# Reading a Nanobody Interface on a Response Regulator

## The surface to be covered

The target is a response regulator from the Terrabacteria group, possibly one domain of it. The binder is a nanobody.

Target: MGSEGSAKLPDGLSGNQRERSQPFAMLLDDEPDTAEMYRLGLEAGGFRVAVATEAAELFEAIEHEVPDILVLDYRLRGMTAVDVLDVLRKDTRTAKVPVFILSNYLGDQDGAIDRVFAAGVLAWLKKPATPPKALARKLLQAVSRPRRPKG

Starting binder: QVQLQESGGGLVQPGGSLRLSCAASGDTSSIFIVGWYRQAPGHQRELVAVKLPRGLTFYTESVKGRFTISRDNARKMVYLQMNSLKPEDTAVYYCNARARNPKSPDEGGDNYWGQGTQVTVSS

Structure prediction before any mutation:
């Protein structure tokens, strides 16, 4: 099962200077098959990827390395992505990290869309409409833009 | 290595308060994230509260405003103050500590768990 680790690691040797700039994405999703599908697609799109299945795993992963971009499922056990965003936006290391929502939930009830955009989310992506390659392209576009500077 | 022992659970009426304690022993200097989880009968263990570096805290929605996590490094203690308790808070509560380890999320990190303490909220 762990057959991929060494093939995914950055290599500092000649010809791999591009890997020094390889963007790092984190995905928070508690459905393992779905998370694996998107992880593989993001890696094929040029990202290093860490997957967390619950909020505490995400927070732990961030202590090891701050991501360039985050992808959050909206509905999480006992909470929503808004709860996670509230913490991330209070930490100066992650306050400006771009975030997408990627979820089967349509966000058309309880003001969910308005709440995530108030927290600075870039877009709400629906899983049925966002295959892994499409997600990778959106993330690449987002990390190519300057982060929002604070005036 | 780190060992965790919870205490302070018990029976309490709705609206009451309890303070859970978690004593850490061993090499506690490697611990950088502490938390509380709970598991009710027939349910999966769920995150309740986390204390993160730089003074940040995280709470599951159902306990916000009622529960407070804190840490006393000098006494090697983690606490969960539980106010305005409800029957749905009935569960076994587990202390959790995460130590610095660069392992991947699939492998997990150095996670330490206590044995649990029962909290029962009934009228």
């Amino acid at each position: 099962m762990g057959s991929e680790g060494s093939a995914k690691l950055p290599d500092g040797l000649s010809g791999n200077q591009r890997e020094r700039s390889q963007p790092f994405a984190m995905l928070l999703d508690d459905e393992p098959d779905t998370a694996e599908m998107y992880r593989l697609g993001l890696e094929a799109g040029g990202f290093r990827v860490a997957v967390a299945t619950e909020a505490a795993e995400l927070f732990e992963a961030i202590e090891h390395e701050v991501p360039d971009i985050l992808v959050l499922d909206y509905r999480l056990r006992g909470m929503t992505a808004v709860d996670v965003l509230d913490v991330l936006r209070k930490d100066t290391r992650t306050a400006k990290v771009p975030v997408f929502i990627l979820s089967n939930y349509l966000g058309d009830q309880d003001g969910a869309i308005d709440r995530v955009f108030a927290a600075g989310v870039l877009a709400w992506l629906k899983k049925p409409a966002t295959p892994p390659k499409a997600l990778a392209r959106k993330l690449l576009q987002a990390v190519s833009r300057p982060r929002r500077p604070k005036g | 290595q780190v060992q965790l022992q919870e205490s302070g659970g018990g029976l309490v009426q709705p609206g009451g308060s309890l303070r859970l304690s978690c004593a850490a022993s061993g090499d506690t200097s490697s611990i950088f994230i502490v938390g509380w989880y709970r598991q009710a009968p027939g349910h999966q263990r769920e995150l309740v509260a986390v204390k993160l570096p730089r003074g940040l805290t995280f709470y599951t929605e159902s306990v916000k405003g009622r529960f407070t996590i804190s840490r006393d490094n000098a006494r090697k203690m983690v606490y969960l103050q539980m106010n305005s308790l409800k029957p749905e808070d009935t569960a076994v509560y587990y202390c959790n500590a995460r130590a610095r380890n660069p392992k991947s999320p699939d492998e997990g990190g150095d996670n330490y768990w206590g044995q649990g303490t029962q909290v029962t909220v009934s009228s």

Residues are counted straight along each chain, not by an antibody scheme. The structures are computed, and so is every verdict on whether a mutation strengthens, weakens or preserves binding; nothing here is measured.

The binder covers a target surface that is both greasy and charged. Phe59, Met79, Val84 and Val87 supply the greasy part, and Glu54, Glu60, Glu63, Asp83 and Asp91 the acidic part. Arg77, Lys90 and Arg93 add positive charge.

In the starting model, CDR1 residues Phe32 and Ile33 lie against Glu60, and Phe32 also meets Glu63. In CDR2, Leu52 covers Phe59, Pro53 touches Glu63, Leu56 rests on Lys90 and Asp91, and Phe58 reaches Ala55, Phe59, Met79, Asp83, Val84 and Val87. Arg54 forms salt bridges with Glu63 and Asp91, though it sits close to the like-charged Arg93. In CDR3, Arg98 pairs with Glu54 and Glu60. Framework residues Tyr37, Gln44, Thr60, Glu61 and Lys64 add polar contacts at the edges.

Each candidate below is compared with the reference, the best design so far. Try to answer each question before reading on.

## Ala99Arg and Pro105Phe

Is it true, as a colleague thinks, that the Ala99Arg, Pro105Phe candidate binds the target more poorly than the reference?

Prediction: Yes, your colleague is right; it is worse. The reference stays the starting design. Both positions are in CDR3, and neither has a steady target contact before or after mutation, so the contacts do not explain the loss.

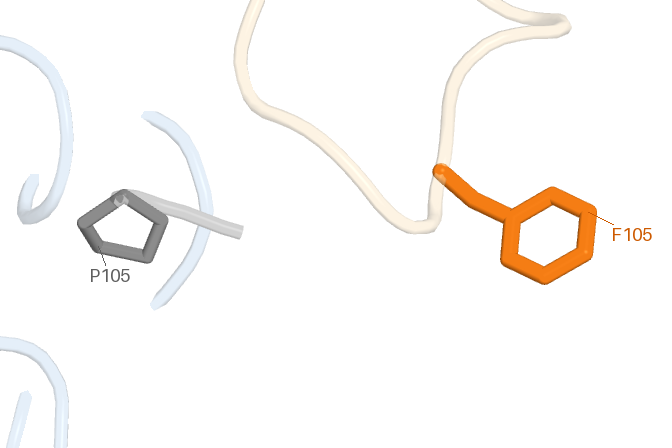
Close-up of Pro105Phe, with the old side chain in gray and the new one in orange; no target residue (these would be blue) is close enough to be drawn. Dashes in these pictures mark polar contacts in a single prediction; some don't hold up in repeat predictions, and the text doesn't count them.

## Leu52Trp and Arg54Lys

Is binding to the target preserved in the Leu52Trp, Arg54Lys candidate?

Prediction: No, it is greatly reduced, and the reference is unchanged. Leu52 normally covers target Phe59, while Arg54 pairs with Glu63 and Asp91. The model gives no reliable pose for the new side chains. Lysine keeps the positive charge, so the bulk of tryptophan may be the larger problem, but the pair cannot be separated.

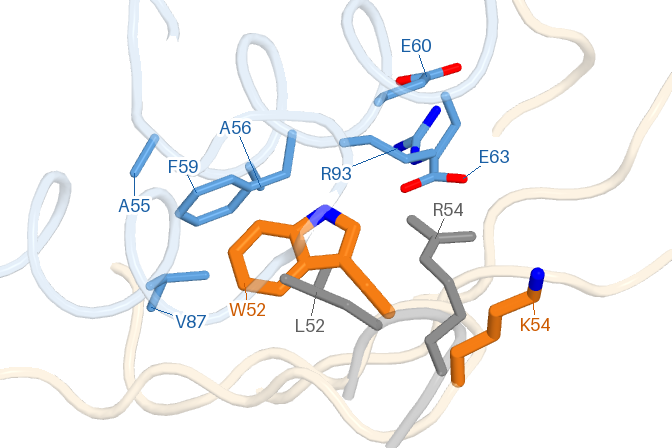
Close-up of Leu52Trp and Arg54Lys, laid onto the earlier design's pose, with target residues including Phe59, Glu63 and Arg93.

## Leu52Asp, Arg54Glu and Pro105Arg

In terms of binding, is the Leu52Asp, Arg54Glu, Pro105Arg candidate an improvement or a regression over the reference?

Prediction: A regression, and a large one; the reference stands. Again no trustworthy pose emerges. Before mutation, Leu52 meets Phe59, Arg54 pairs with two acids, and Pro105 touches nothing steadily. The likely trouble is charge: two new acidic side chains arrive in a region that already holds Glu63 and Asp91.

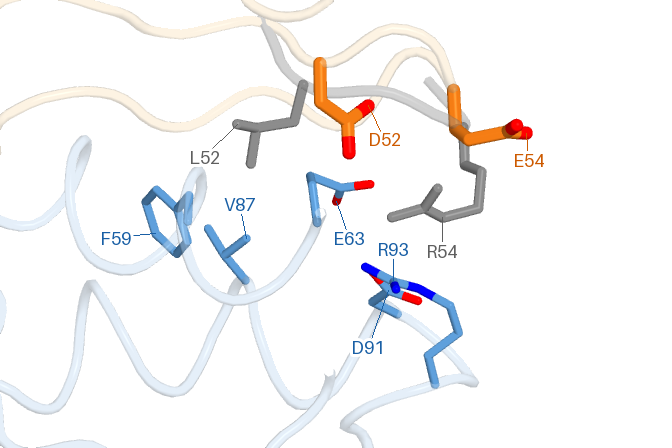
Close-up of Arg54Glu and Leu52Asp, laid onto the earlier design's pose, with target residues Phe59, Glu63, Val87, Asp91 and Arg93.

## Phe32Ile, Pro105Asn and Asn111Lys

What is the effect of Phe32Ile, Pro105Asn and Asn111Lys on binding to the target?

Prediction: Positive. The candidate is better and becomes the new reference, carrying all three mutations forward. In CDR1, Ile32 keeps the contact with Glu63 but gives up Glu60. Asn105 and Lys111, in CDR3, make no steady contact, while the binder's unmutated Leu47 now meets Ala56. Lys111 may help by adding positive charge opposite an acid-rich surface, but the contacts do not settle which mutation matters.

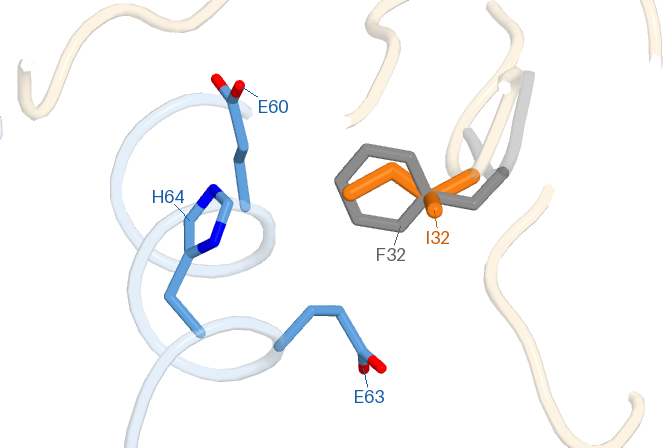
Close-up of Phe32Ile, with target residues Glu60, Glu63 and His64.

## Ile32Phe, Leu52Ile and Leu56Val

A colleague expects the Ile32Phe, Leu52Ile, Leu56Val candidate to bind more strongly than the reference. Is that so?

Prediction: No, it binds far more weakly, and the reference is kept. It has no dependable pose. The reference has Ile32 on Glu63, Leu52 on Phe59, and Leu56 on Lys90 and Asp91. All three replacements remain hydrophobic, so side-chain size or shape, rather than polarity, is the likelier difficulty.

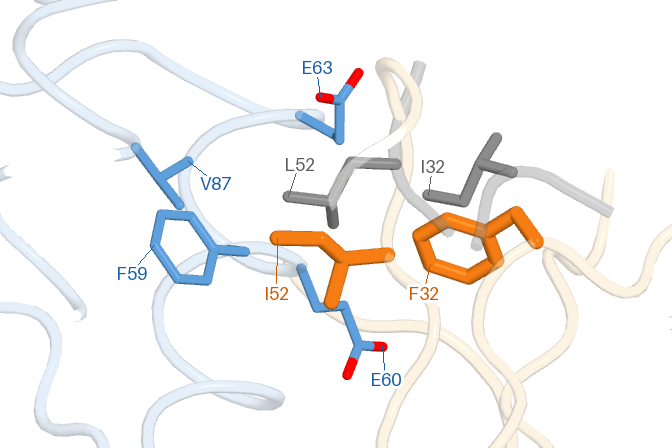
Close-up of Ile32Phe and Leu52Ile, with target residues Phe59, Glu60, Glu63 and Val87.

## Leu52Thr, Arg54Gly and Leu56Met

Is binding preserved in the Leu52Thr, Arg54Gly, Leu56Met candidate?

Prediction: No, it is reduced by a wide margin; the reference does not change. Thr52 leaves Phe59 for Glu63, and Gly54 has no steady contact. Met56 still finds partners in Phe59, Val87 and Asp91. Elsewhere, the binder loses Gln44's hydrogen bond to Arg77, Leu47's contact with Ala56 and Glu61's backbone pairing with Gly78. Losing the positive charge that answers Glu63 and Asp91 probably contributes.

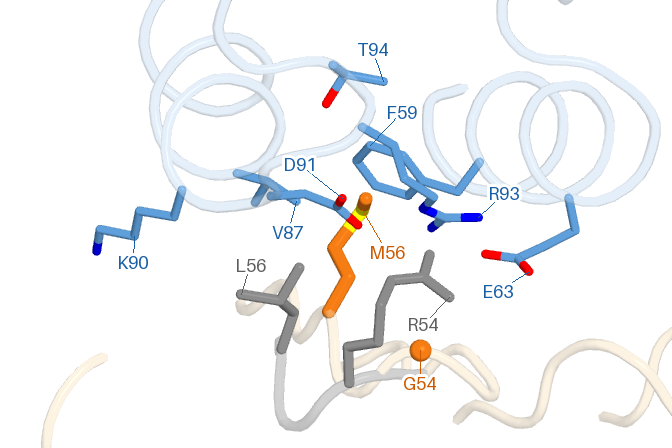
Close-up of Leu56Met and Arg54Gly, with target residues including Phe59, Glu63, Val87 and Asp91.

## Ile32Val and Phe58Trp

Is the Ile32Val, Phe58Trp candidate an improvement or a regression over the reference?

Prediction: A regression, again large, so the reference remains. Phe58, in CDR2, touches six target residues, from Ala55 to Val87, and Ile32 touches Glu63. The mutated pair yields no pose worth reading. Tryptophan may simply be too large for the space that phenylalanine occupies.

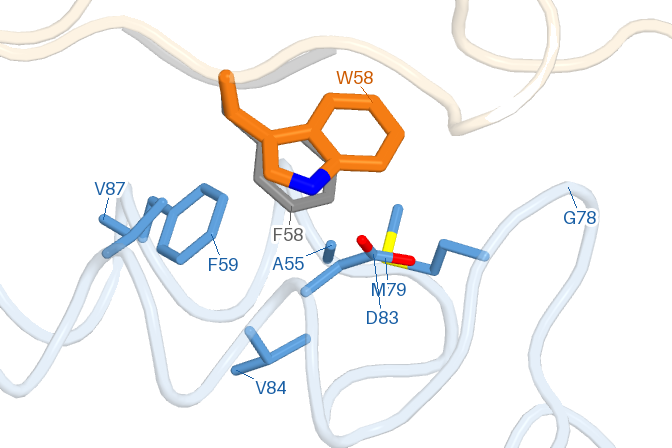
Close-up of Phe58Trp, with target residues including Phe59, Met79, Asp83 and Val87.

## Ile32Phe, Ile33Leu and Glu107Arg

What is the effect of Ile32Phe, Ile33Leu and Glu107Arg on binding?

Prediction: Neutral. The candidate performs about the same, and the reference is retained. Phe32 meets Glu60 as well as Glu63, and Leu33 keeps Ile33's contacts with Phe59 and Glu60. Position 107, in CDR3, has no steady contact either way, while Arg54 gains packing against Arg93. Swapping one hydrophobic side chain for another in CDR1 plausibly changes little.

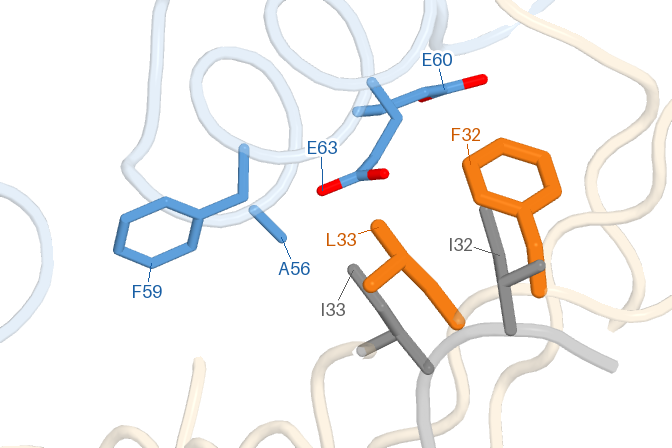
Close-up of Ile33Leu and Ile32Phe, with target residues Ala56, Phe59, Glu60 and Glu63.

## Pro53Val, Arg54Gly and Thr57Ile

Is a colleague right that the Pro53Val, Arg54Gly, Thr57Ile candidate binds more poorly than the reference?

Prediction: Yes, and far more poorly; the reference holds. Val53 only grazes Glu63, where Pro53 packs firmly, and Gly54 drops both salt bridges. Position 57 has a marginal contact with Val87 in either form. Val50 gains Phe59, while Phe58 loses Val84. The missing arginine charge is a reasonable suspect, though not an isolated one.

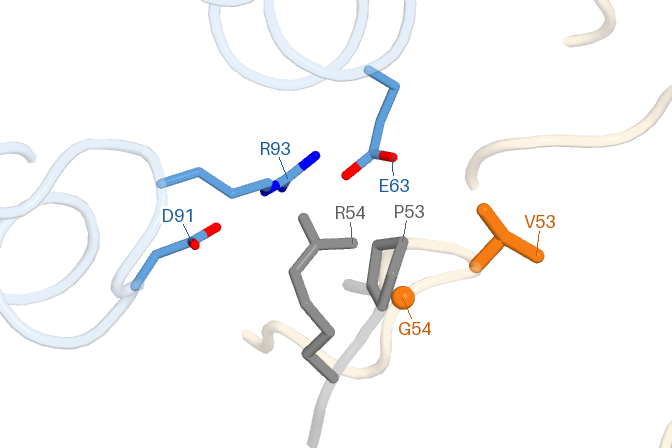
Close-up of Arg54Gly and Pro53Val, with target residues Glu63, Asp91 and Arg93.

## Ile33Arg, Arg100Tyr and Gly109His

Does the Ile33Arg, Arg100Tyr, Gly109His candidate preserve binding to the target?

Prediction: No, binding falls sharply, and the reference is unchanged. No confident placement is found. Ile33 normally rests on Phe59 and Glu60, whereas Arg100 and Gly109 have only marginal contacts, with Glu63 and His64 and with Glu60 respectively. Putting a charged side chain against greasy Phe59 is probably costly.

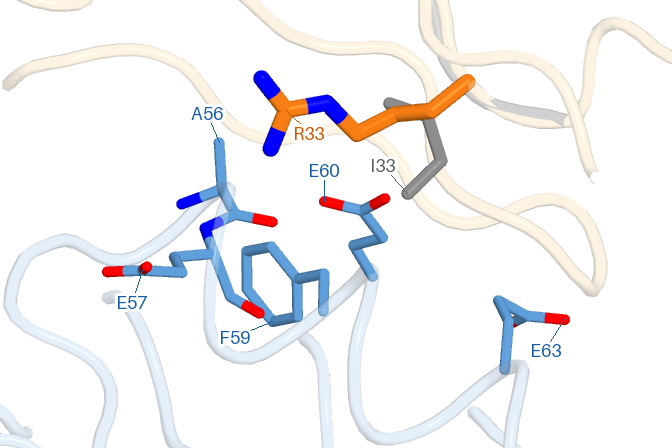
Close-up of Ile33Arg, laid onto the earlier design's pose, with target residues including Phe59, Glu60 and Glu63.

## Phe58Leu and Glu107Lys

Improvement or regression: how does the Phe58Leu, Glu107Lys candidate compare with the reference?

Prediction: An improvement. Both mutations are carried into the new reference. Leu58 keeps Met79, Asp83 and Val87 but releases Ala55, Phe59 and Val84. Lys107 has no steady contact, Leu56 gains Val87, and Leu47 loses Ala56. The smaller side chain may let its neighbor Leu56 settle better, though the share due to each mutation is unknown.

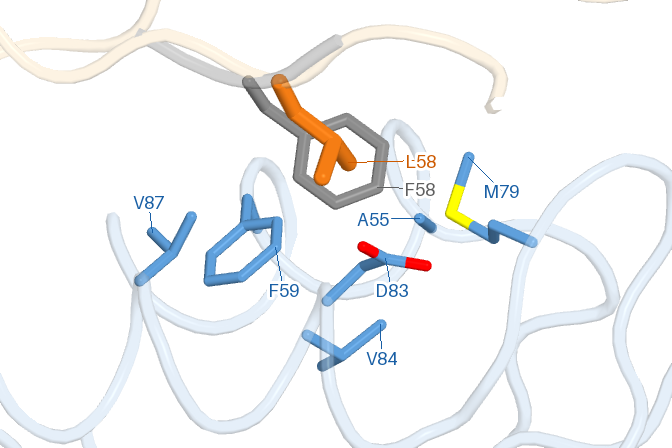
Close-up of Phe58Leu, with target residues including Phe59, Met79, Asp83, Val84 and Val87.

## Leu52Met, Pro53Tyr and Arg98Phe

What do Leu52Met, Pro53Tyr and Arg98Phe do to binding?

Prediction: Neutral. Binding is about the same, and the reference is kept. The pose shifts, however. Met52 covers Phe59 and Val87, Tyr53 moves to Asp91 and Arg93, and Phe98 keeps Glu60 but loses Arg98's salt bridges. Arg54 loses its salt bridges too, while Leu58 gains Phe59. Lys111 now pairs with Glu60, which may offset part of the lost charge pairing.

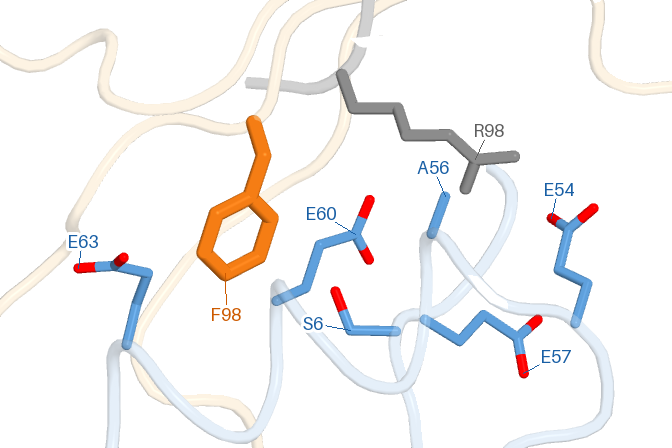
Close-up of Arg98Phe, with target residues including Glu54, Ala56, Glu60 and Glu63.

## Leu52Val and Gly108Pro

Would you agree with a colleague that the Leu52Val, Gly108Pro candidate binds more poorly than the reference?

Prediction: Yes, it is worse, and the reference stays. Val52 still touches Phe59, and Pro108 brushes Glu60 and His64, where Gly108 brushes only Glu60. Arg54 gains Arg93, and Arg100 gains a hydrogen bond to the backbone of Glu63. Valine's smaller size may cover Phe59 less well, but the listed contacts do not really account for the result.

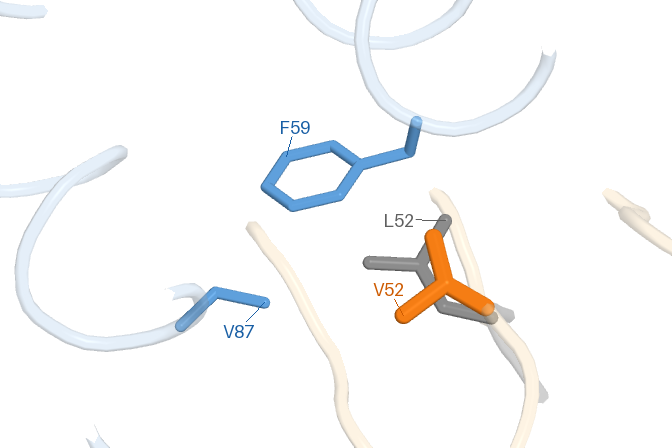
Close-up of Leu52Val, with target residues Phe59 and Val87.

## Leu52Ile, Leu56Tyr and Leu58Tyr

Is binding preserved when Leu52Ile, Leu56Tyr and Leu58Tyr are combined?

Prediction: No, it is far weaker; the reference is not replaced. The three leucines together cover Phe59, Met79, Asp83, Val87, Lys90 and Asp91, and their replacements have no reliable pose. Two larger, more polar tyrosines may be hard to fit here.

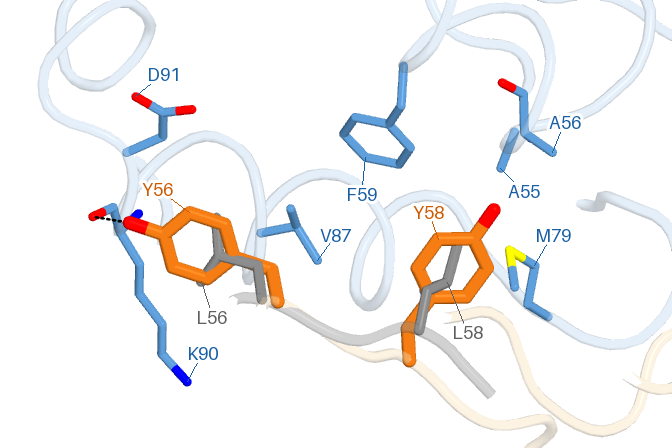
Close-up of Leu58Tyr and Leu56Tyr, with target residues including Phe59, Met79, Val87 and Asp91.

## Leu52Gly and Asp106Thr

Does the Leu52Gly, Asp106Thr candidate count as an improvement or a regression?

Prediction: A regression, and the reference stands. Gly52 has no steady contact, while Thr106 finds Val49 and Ala50. Ile32 gains Glu60, Arg54 gains Arg93, and Leu56 trades Lys90 and Asp91 for Phe59. Glycine has no side chain with which to cover Phe59, which probably hurts despite these gains.

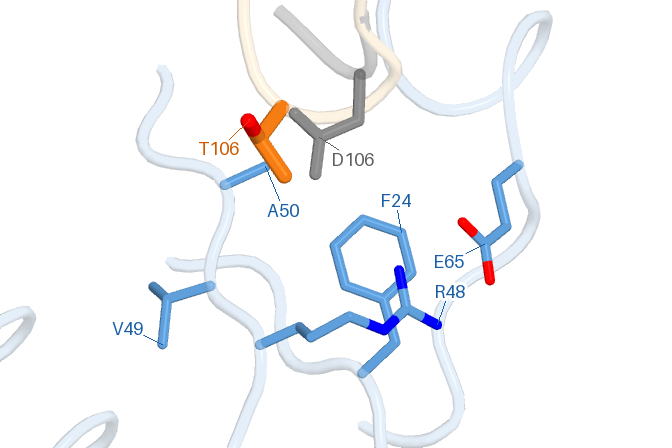
Close-up of Asp106Thr, with target residues including Val49 and Ala50.

## Ile33Tyr and Arg98Leu

What is the effect of Ile33Tyr and Arg98Leu on binding?

Prediction: Negative, and strongly so; the reference is kept. Tyr33 holds Glu60 but loses Phe59. Leu98 also holds Glu60 but loses the salt bridges and Ala56. Tyr37 loses its contacts with Glu54. Gains include Arg54 on Asp91, Leu58 on Phe59 and a Lys111 salt bridge with Glu60. Loss of Arg98's charge may contribute, but Arg98Phe sits in a candidate on par, so it is not a full explanation.

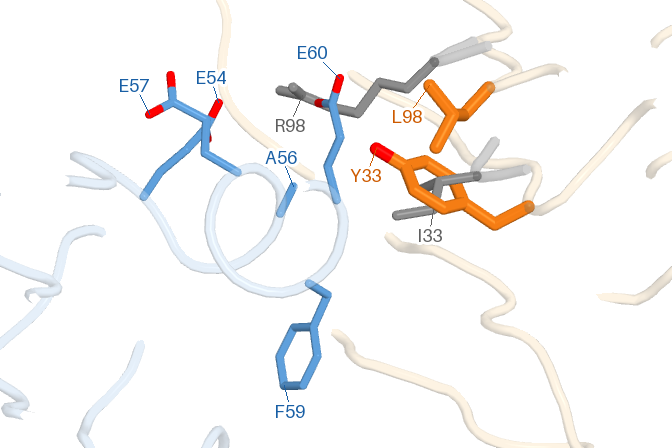
Close-up of Arg98Leu and Ile33Tyr, with target residues including Glu54, Ala56, Phe59 and Glu60.

## The best design

The overall best is the Phe58Leu, Glu107Lys candidate, which also carries Phe32Ile, Pro105Asn and Asn111Lys. It is predicted to bind far better than the starting design, with a confidently modelled interface.

Final binder: QVQLQESGGGLVQPGGSLRLSCAASGDTSSIIIVGWYRQAPGHQRELVAVKLPRGLTLYTESVKGRFTISRDNARKMVYLQMNSLKPEDTAVYYCNARARNPKSNDKGGDKYWGQGTQVTVSS

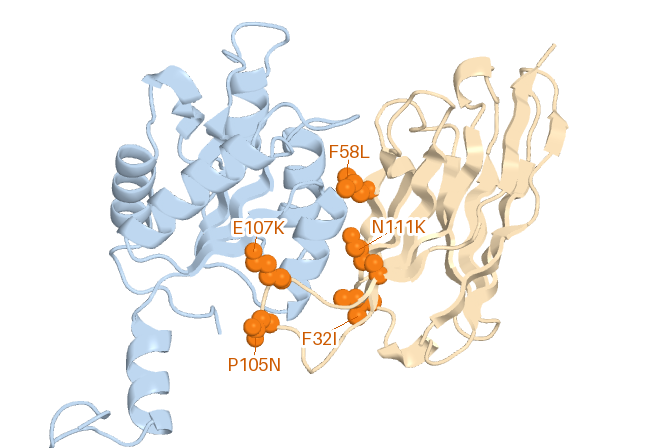
The whole final complex, with the target in pale blue, the binder in pale orange, and the side chains that differ from the start shown as orange spheres.

## What this target wants from a binder

The predictions favor a greasy CDR2 center flanked by positive charge. At position 52, facing Phe59, leucine serves well and methionine is tolerated; every candidate with another residue there ranks lower. Position 56 favors leucine, and position 58 favors leucine over phenylalanine, with tryptophan and tyrosine appearing only in much weaker candidates. Position 33 suits isoleucine or leucine, not arginine or tyrosine.

Arginine at 54 is the safest choice opposite Glu63 and Asp91, since candidates with lysine, glycine or glutamate there all fall far behind. Its salt bridges are not strictly required, because one candidate loses them and stays on par. Arg98 likewise answers Glu54 and Glu60, yet phenylalanine is tolerated in that same candidate. Position 32 accepts isoleucine or phenylalanine. Lysines at 107 and 111 accompany gains, but their own effects are unproven.

The framework contacts from Tyr37, Gln44, Thr60, Glu61 and Lys64 are never mutated, so keeping them is prudent rather than tested. What to avoid is acidic side chains facing Glu63 and Asp91, and oversized aromatics at 52 and 58. Because every candidate combines mutations, these are leanings to test one at a time.